# Substitutions in an antibody Fv against an HTH crp-type domain-containing protein

The target was an HTH crp-type domain-containing protein from Betaproteobacteria, and the sequence used may be just one of its domains.

Target sequence: MTDKLRTALVAMEEMALLPAPQRVARRLALMAEGYGQWTDAGRSRRVIALSQEELSLMLALSRQTINQILKDLQARGLLQVHRGEIEVCDLPALRAAGG

Starting antibody Fv: VH: QVQLTESGPGLVAPSQSLSITCTVSGFSLTDNQVHWVRQPPGKGLEWLVVIISDGDASYNSALKSRLSISKDNSKSQVFLKMNSLQTDDTAMYYCARWGAKAYWGQGTTLTVSS VL: DIELTQSPATLSVTPGDSVSLSCRASQSIDKALHWYQQKSHESPRLLIKYASTLESGIPSRFSGSGSGTDFTLSINSVETEDFGMYFCQQMYTSRSTFGGGTKLEIK

Predicted starting complex, target first:
């Protein structure tokens, strides 16, 4: 009990102090692990049903900041942004980007 | 299988413009990014530009005034244009797709000479 | 811009030797560093991604380590096919950069 609470508090404090790009990558990686994936014509996909506005509110970051970070992650090949969803293309790499 | 193939003019005169095409297969440009990188003979690699799925781009700041990138998703083609060519633009030009795996084209040589 | 400095510039070895190549970043890039091999007249070949993850199809004698600013590529028992150029690349931002390279050559 005490160890799990202490671990959670340290993790929350670290997340609050991380640079915004790491916070976004971290949150998306955690969500991708918690959400299932579905097959589209025999292709496995790891998709998060999440708008950029929702992500902005979750992390207390502006839409402009969220948009720029997501563009950078797409350029690196870690994810793709679609209408109302985010597809994770390389979960191990996205996890690493979150520190 | 994923492939990228560059095609270009080979030889151009100084001050002219370059247009190089990257033709891709095995993936969709609506779901992927494409990078351009060049390598002068005997030298290292220089990143030029990336175009992402929605057509937005980020450029090498030193070359931004001379570079533009566009694509045609239906033809699976990415187009690199460079203006005001100089002899030091002589290089091998590669297109690449980076992600869970890294795919590079074979490259196409550009020689800028009088 | 994030600069990557590779050392040494040239490393002369005999097949069977074990070697380490260094890449130092001008700022922290966490683990966003990749290692490439390039042989004469060929496209670059990815060896290691995200500092330490071995790419599929790459021999296990290659390994990578490091985080932040200091990164190392290790080759355990160099083979004749390993001679060539080695580049590090950072993908910490969308504006990627490459190191100047290390030439691995036969002694």
């Amino acid at each position: 009990m005490t160890d799990k609470l202490r671990t959670a508090l340290v993790a929350m404090e670290e997340m609050a102090l991380l640079p915004a790009p790491q916070r976004v990558a971290r949150r998306l990686a955690l969500m991708a692990e918690g959400y299932g994936q579905w097959t589209d014509a025999g292709r496995s996909r790891r998709v998060i049903a999440l708008s950029q506005e929702e992500l902005s509110l979750m992390l207390a970051l502006s839409r402009q900041t969220i948009n720029q970070i997501l563009k950078d992650l797409q350029a690196r090949g870690l994810l793709q942004v679609h209408r109302g969803e985010i597809e994770v293309c390389d979960l191990p790499a996205l996890r690493a980007a979150g520190g | 299988q994923v492939q990228l193939t560059e095609s270009g003019p080979g030889l151009v005169a100084p001050s002219q413009s370059l247009s190089i095409t990257c033709t891709v297969s095995g993936f969709s440009l609506t779901d992927n990014q494409v990078h351009w990188v060049r390598q002068p003979p005997g030298k290292g690699l220089e990143w030029l530009v990336v175009i992402i799925s929605d057509g937005d781009a980020s450029y090498n700041s030193a070359l931004k005034s001379r570079l533009s990138i566009s694509k045609d998703n239906s033809k699976s083609q990415v187009f690199l244009k460079m203006n005001s060519l100089q002899t030091d633009d002589t290089a091998m030009y590669y297109c690449a797709r980076w992600g869970a795996k890294a795919y590079w084209g074979q490259g196409t040589t550009l020689t800028v000479s009088s | 811009d994030i600069e990557l400095t590779q050392s040494p510039a040239t490393l002369s070895v005999t097949p069977g030797d074990s070697v380490s190549l260094s890449c130092r970043a001008s700022q922290s890039i966490d683990k966003a560093l990749h290692w490439y091999q390039q042989k004469s007249h060929e496209s670059p070949r990815l060896l290691i991604k995200y500092a330490s993850t071995l790419e599929s199809g790459i021999p296990s004698r290659f390994s990578g380590s490091g985080s932040g600013t200091d990164f190392t590529l290790s080759i355990n028992s160099v083979e004749t096919e390993d001679f060539g150029m080695y580049f590090c690349q950072q993908m910490y931002t969308s504006r990627s950069t490459f190191g100047g390279g290390t030439k691995l050559e036969i002694k």

HC and LC denote the antibody's heavy and light chains, each numbered sequentially rather than by an antibody scheme. All structures and outcomes here were computed from a structural model, so they are plausible but experimentally untested.

The site comprised a target helix carrying Lys71 to Arg76, a strand carrying Gln80 and His82, and a loop leading through Asp90 into the helix bearing Ala93. At the start, HC CDR-H1 and CDR-H2 covered the first helix and the strand, while LC CDR-L3 met target Asp72 and Arg76. HC CDR-H3 reached target Asp90, and LC CDR-L2 lay against target Ala93. Each mutant was made from, and compared with, the best design up to that point, called the working design.

## 1. LC Ser94Arg

LC Ser94, in CDR-L3, lay against target Asp72 and hydrogen-bonded to it. With arginine there, predicted binding was greatly reduced, and serine stayed. The mutant could not be placed reliably on the target. Although a positive charge might seem to suit an aspartate, the long side chain probably lacked room so close to the helix.

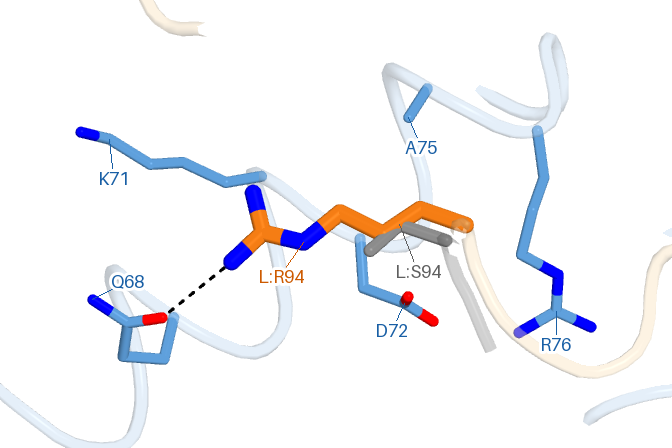
LC Ser94Arg near target Asp72, Ala75 and Arg76, with the old side chain gray, the new one orange and target residues blue. In every panel, a dashed line is a polar contact in that particular model; the discussion ignores those that don't recur across predictions.

## 2. LC Met91Glu

LC Met91, also in CDR-L3, rested against target Arg76 and hydrogen-bonded to it through the backbone. Computed binding went down with glutamate, which was discarded. Both contacts survived, but no salt bridge formed. The carboxylate may have paid for losing its water without finding a compensating ion pair.

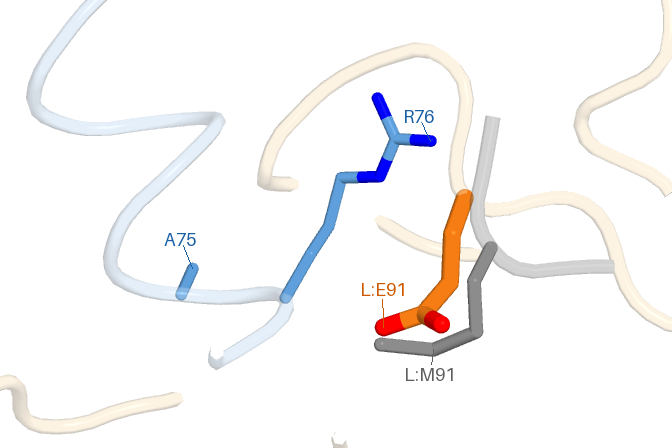
LC Met91Glu beside target Ala75 and Arg76.

## 3. HC Lys101Arg

HC Lys101, in CDR-H3, had no persistent contact with the target. Exchanging it for arginine left predicted binding essentially unchanged, so lysine remained. Arginine found no partner either, consistent with a conservative substitution away from the binding surface.

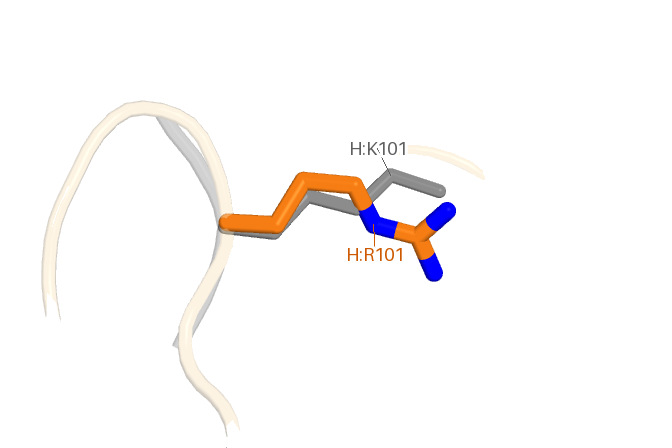
HC Lys101Arg, with no target residue close enough to be drawn.

## 4. HC Gln33Leu

In CDR-H1, HC Gln33 sat against target Ala75. Leucine sent computed binding sharply down and was not kept. No dependable binding orientation emerged, so the reason is uncertain. A branched hydrocarbon may fit poorly near the end of a helix, where exposed backbone carbonyls suit a polar amide.

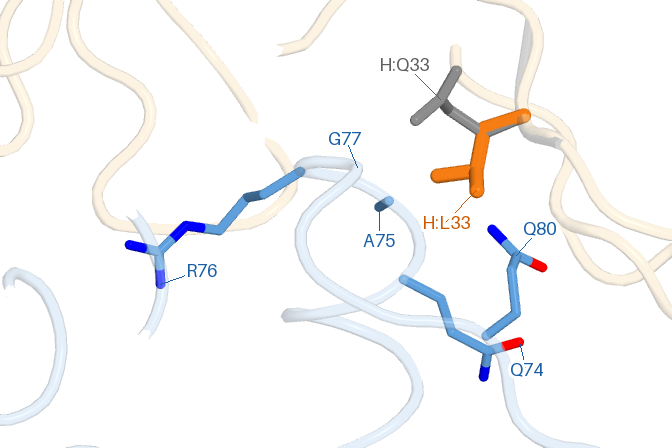
HC Gln33Leu, laid onto the earlier design's pose, near target Gln74, Ala75 and Gln80.

## 5. LC Tyr50Leu

LC Tyr50, in CDR-L2, contacted target Ala93. Predicted binding was improved by leucine, and this mutant became the working design. LC Leu50 nestled against target Pro92, Ala93 and Ala96, while neighbouring LC Lys49 gained a salt bridge to target Asp90. A compact aliphatic group probably matched these small nonpolar residues better than the ring did, and may have let the charges approach each other.

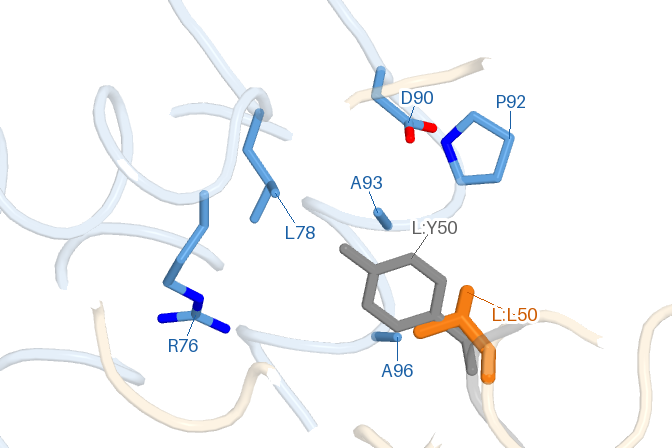
LC Tyr50Leu with target Asp90, Pro92, Ala93 and Ala96.

## 6. HC Ile52Val

HC Ile52, in CDR-H2, lay across target Lys71, Gln74 and Ala75. Shortening it to valine reduced predicted binding severely, so isoleucine was retained. The modelled complex was too uncertain for its contacts to be read. Valine is only one carbon smaller, which suggests that the full reach of isoleucine was needed to seat the loop on the helix.

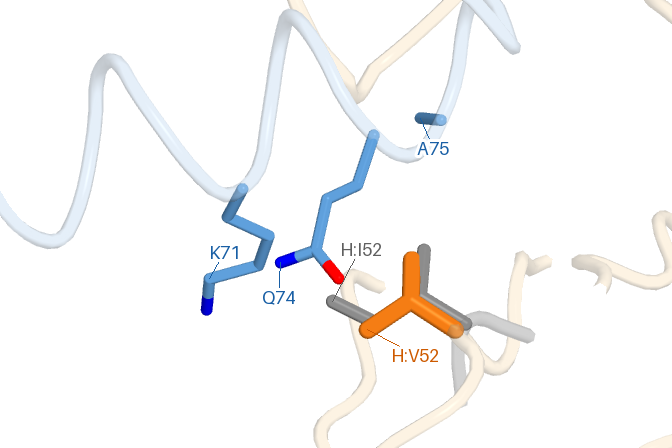
HC Ile52Val beside target Lys71, Gln74 and Ala75.

## 7. LC Leu50Met

LC Leu50 covered target Pro92, Ala93 and Ala96 in the working design. When methionine replaced it, computed binding went down, and leucine stayed. Methionine merely grazed target Arg76 and Ala93. Taken with the tyrosine result, this suggests that the patch favored leucine's compact, branched shape over either a large ring or a flexible chain.

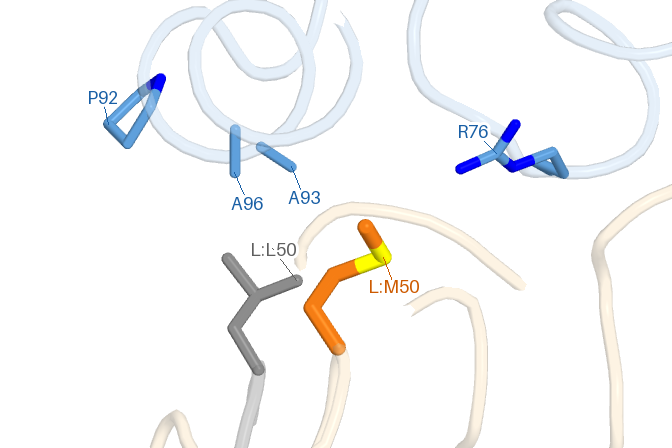
LC Leu50Met with target Arg76, Pro92, Ala93 and Ala96.

## 8. HC Gly99Thr

HC Gly99, in CDR-H3, made only glancing contact with target Arg76, Gly77 and Asp90. Computed binding went up with threonine, which joined the working design. The new residue itself only brushed target Gly77 and Asp90. Elsewhere, HC Gln33 gained a hydrogen bond to the backbone of target Ala75, and HC Asp31 leaned on target His82, as it had at the start. The benefit may have been indirect, with threonine restricting a flexible loop and settling its neighbours.

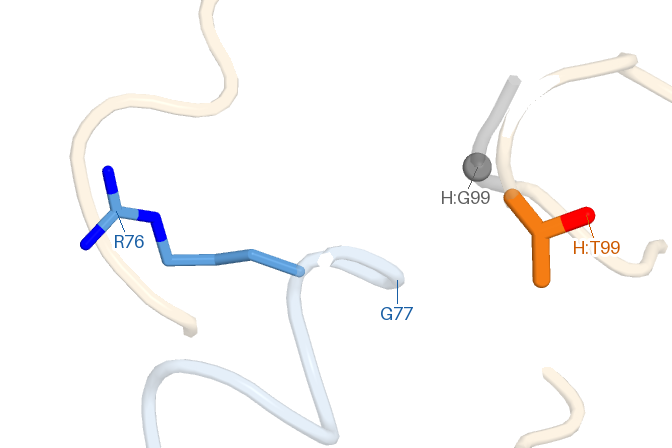
HC Gly99Thr near target Arg76 and Gly77.

## 9. LC Lys49Arg

LC Lys49, a framework residue just before CDR-L2, formed a salt bridge with target Asp90. Arginine improved predicted binding and was carried forward. It made the same salt bridge, so the contacts alone did not explain the gain. Its longer reach and flat guanidinium group may have met the carboxylate with better geometry.

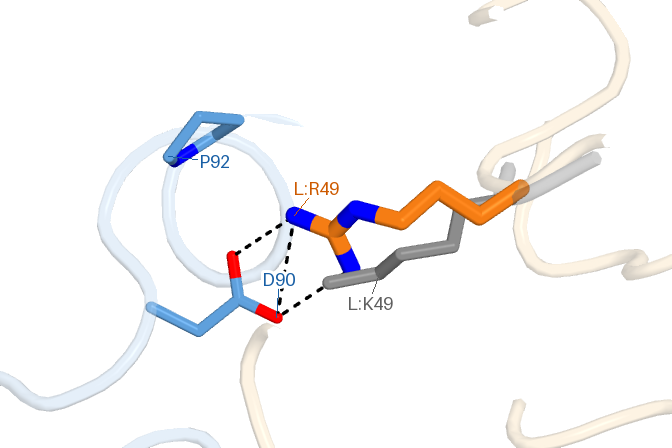
LC Lys49Arg beside target Asp90 and Pro92.

## 10. LC Ala32Phe

LC Ala32, in CDR-L1, did not consistently reach the target. Predicted binding was about the same with phenylalanine, and alanine remained. The ring contacted target Ala93, Ala96 and Ala97, and HC Asp31 gained a hydrogen bond to target His82. However, LC Ser94 lost its hydrogen bond to target Asp72, so gains and losses may have cancelled.

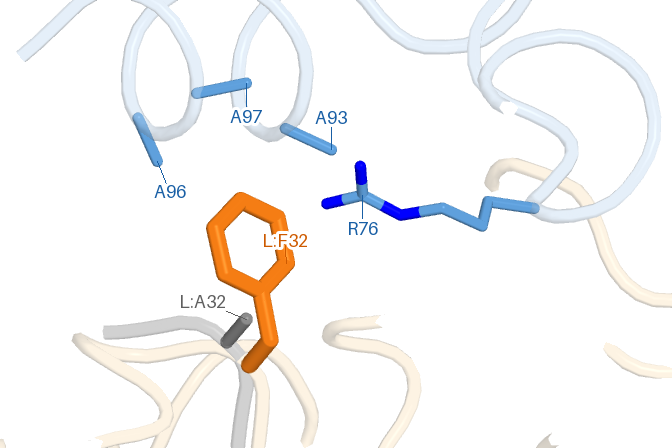
LC Ala32Phe with target Arg76, Ala93, Ala96 and Ala97.

## 11. HC Trp98Phe

HC Trp98, in CDR-H3, only skimmed target Arg76 and Gly77. Computed binding went down steeply with phenylalanine, and the substitution was dropped. The smaller ring made the same faint contacts, while HC Ile52 lost touch with target Gln74 and HC Asp31 came against target Gln80. These shifts hardly explain so large a loss. Tryptophan may have supported the binding loops or the pairing of HC with LC.

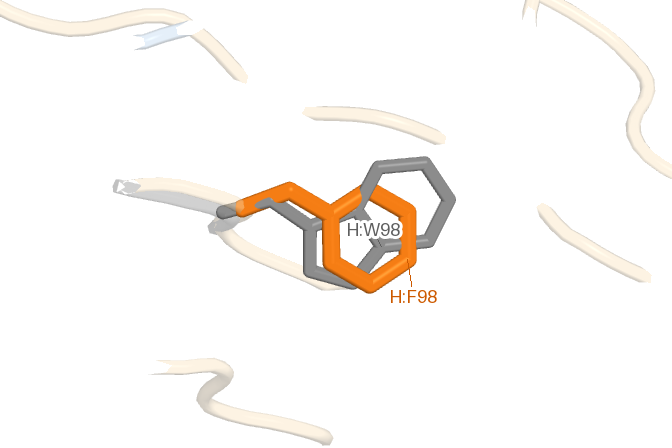
HC Trp98Phe, with no target residue near enough to appear.

## 12. HC Ser53Met

From CDR-H2, HC Ser53 hydrogen-bonded to target Gln74 and Gln80. The methionine mutant had reduced predicted binding and was set aside. It touched both glutamines but lost the hydrogen bonds, and a backbone hydrogen bond gained from HC Asp31 to target Gln80 apparently did not compensate. These amides seemed better served by a small hydroxyl side chain.

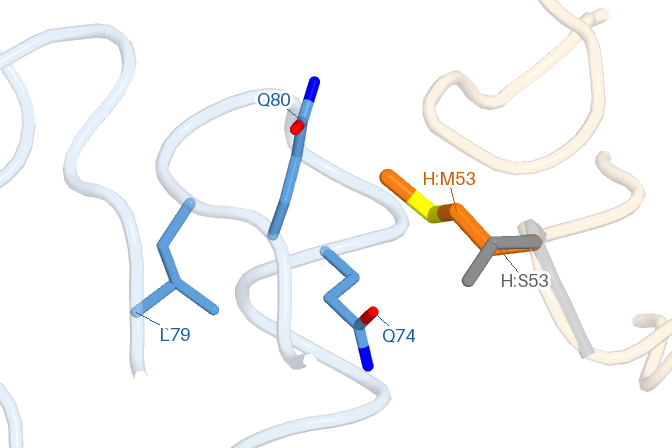
HC Ser53Met near target Gln74, Leu79 and Gln80.

## 13. HC Thr30Ser

HC Thr30, in CDR-H1, had only marginal contact with target Gln80. Serine made no appreciable difference to computed binding, so threonine stayed. The contact remained marginal, suggesting that the methyl group mattered little at this edge of the site.

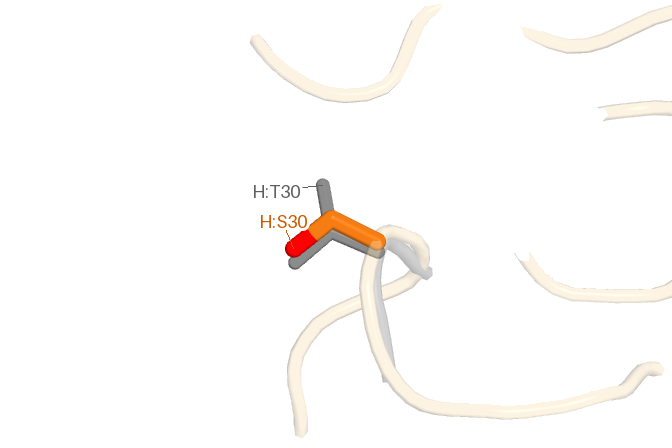
HC Thr30Ser, with no target residue within drawing distance.

## 14. LC Arg49Ser

LC Arg49 supplied the working design's salt bridge to target Asp90. On its replacement by serine, predicted binding was greatly reduced, and arginine was kept. The mutant had no well-defined placement on the target. Unlike lysine or arginine, serine is short and neutral, so it presumably left the aspartate without its charged partner.

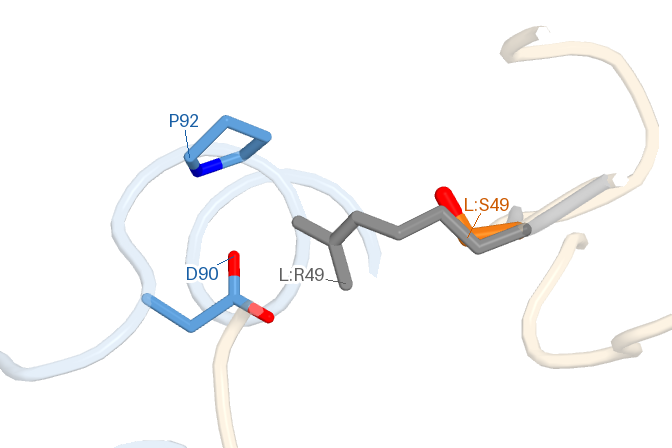
LC Arg49Ser with target Asp90 and Pro92.

## 15. LC Ser94Thr

LC Ser94 still touched target Asp72 and hydrogen-bonded to it. Predicted binding was effectively unchanged with threonine, which was not adopted. The hydrogen bond persisted, while the packing shifted to target Ala75. Set beside the arginine mutant, this suggests that a small hydroxyl residue suited the position, with or without an extra methyl.

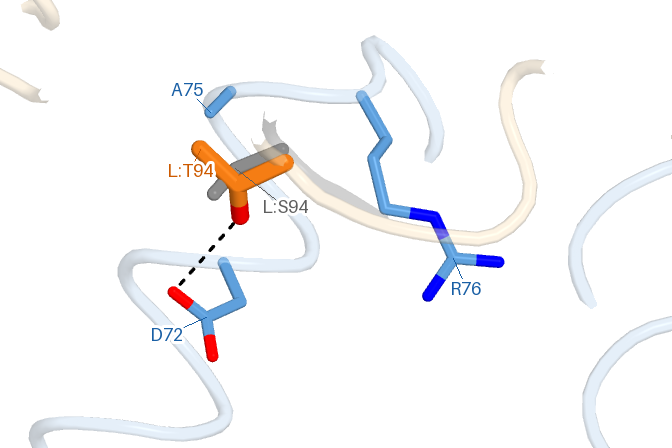
LC Ser94Thr beside target Asp72, Ala75 and Arg76.

## 16. LC Tyr92Asp

LC Tyr92, in CDR-L3, used its backbone to hydrogen-bond to target Arg76. Aspartate brought computed binding down, so tyrosine remained. The backbone bond was preserved, leaving no obvious cause among the contacts. As at LC position 91, the added acid formed no salt bridge, and the lost ring may have helped to shape the loop.

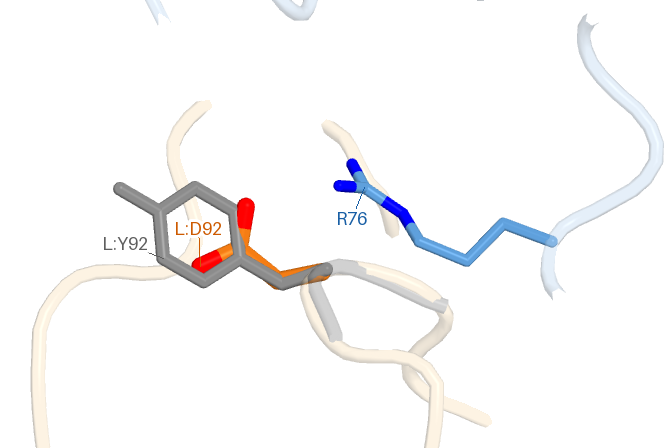
LC Tyr92Asp next to target Arg76.

## The final design and what the target wants

The best design combined HC Gly99Thr with LC Lys49Arg/Tyr50Leu, and its predicted binding was greatly improved over the start.

Final sequence: VH: QVQLTESGPGLVAPSQSLSITCTVSGFSLTDNQVHWVRQPPGKGLEWLVVIISDGDASYNSALKSRLSISKDNSKSQVFLKMNSLQTDDTAMYYCARWTAKAYWGQGTTLTVSS VL: DIELTQSPATLSVTPGDSVSLSCRASQSIDKALHWYQQKSHESPRLLIRLASTLESGIPSRFSGSGSGTDFTLSINSVETEDFGMYFCQQMYTSRSTFGGGTKLEIK

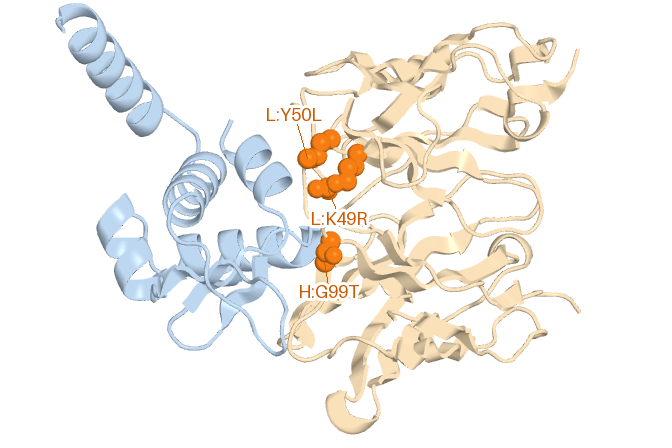
The whole final complex, with the target pale blue, the binder pale orange and the side chains that differ from the start as orange spheres.

The final interface was modelled with confidence and centred on the target helix from Lys71 to Arg76. HC Gln33 and His35 hydrogen-bonded to the backbone of target Ala75, HC Val50 and Ile52 supplied nonpolar packing, and HC Asp54 and Asp56 formed salt bridges with target Lys71. Around this helix, the predictions favored polar glutamine at HC 33, the full length of isoleucine at HC 52, and small hydroxyl residues at HC 53, for target Gln74 and Gln80, and at LC 94, for target Asp72. Target Arg76 was held by the backbones of LC Met91 and Tyr92.

Toward the other helix, the predictions favored a long positive side chain at LC 49, preferably arginine, for target Asp90, and compact leucine at LC 50 for target Pro92 and Ala93. They also favored tryptophan at HC 98 and threonine at HC 99, probably for structural support, since neither made much contact.

They argued against adding acids beside target Arg76, replacing the interface serines with long side chains, making HC 33 nonpolar, and trimming HC Ile52, HC Trp98 or LC Arg49. Extra contact area, as at LC 32, did not guarantee better predicted binding.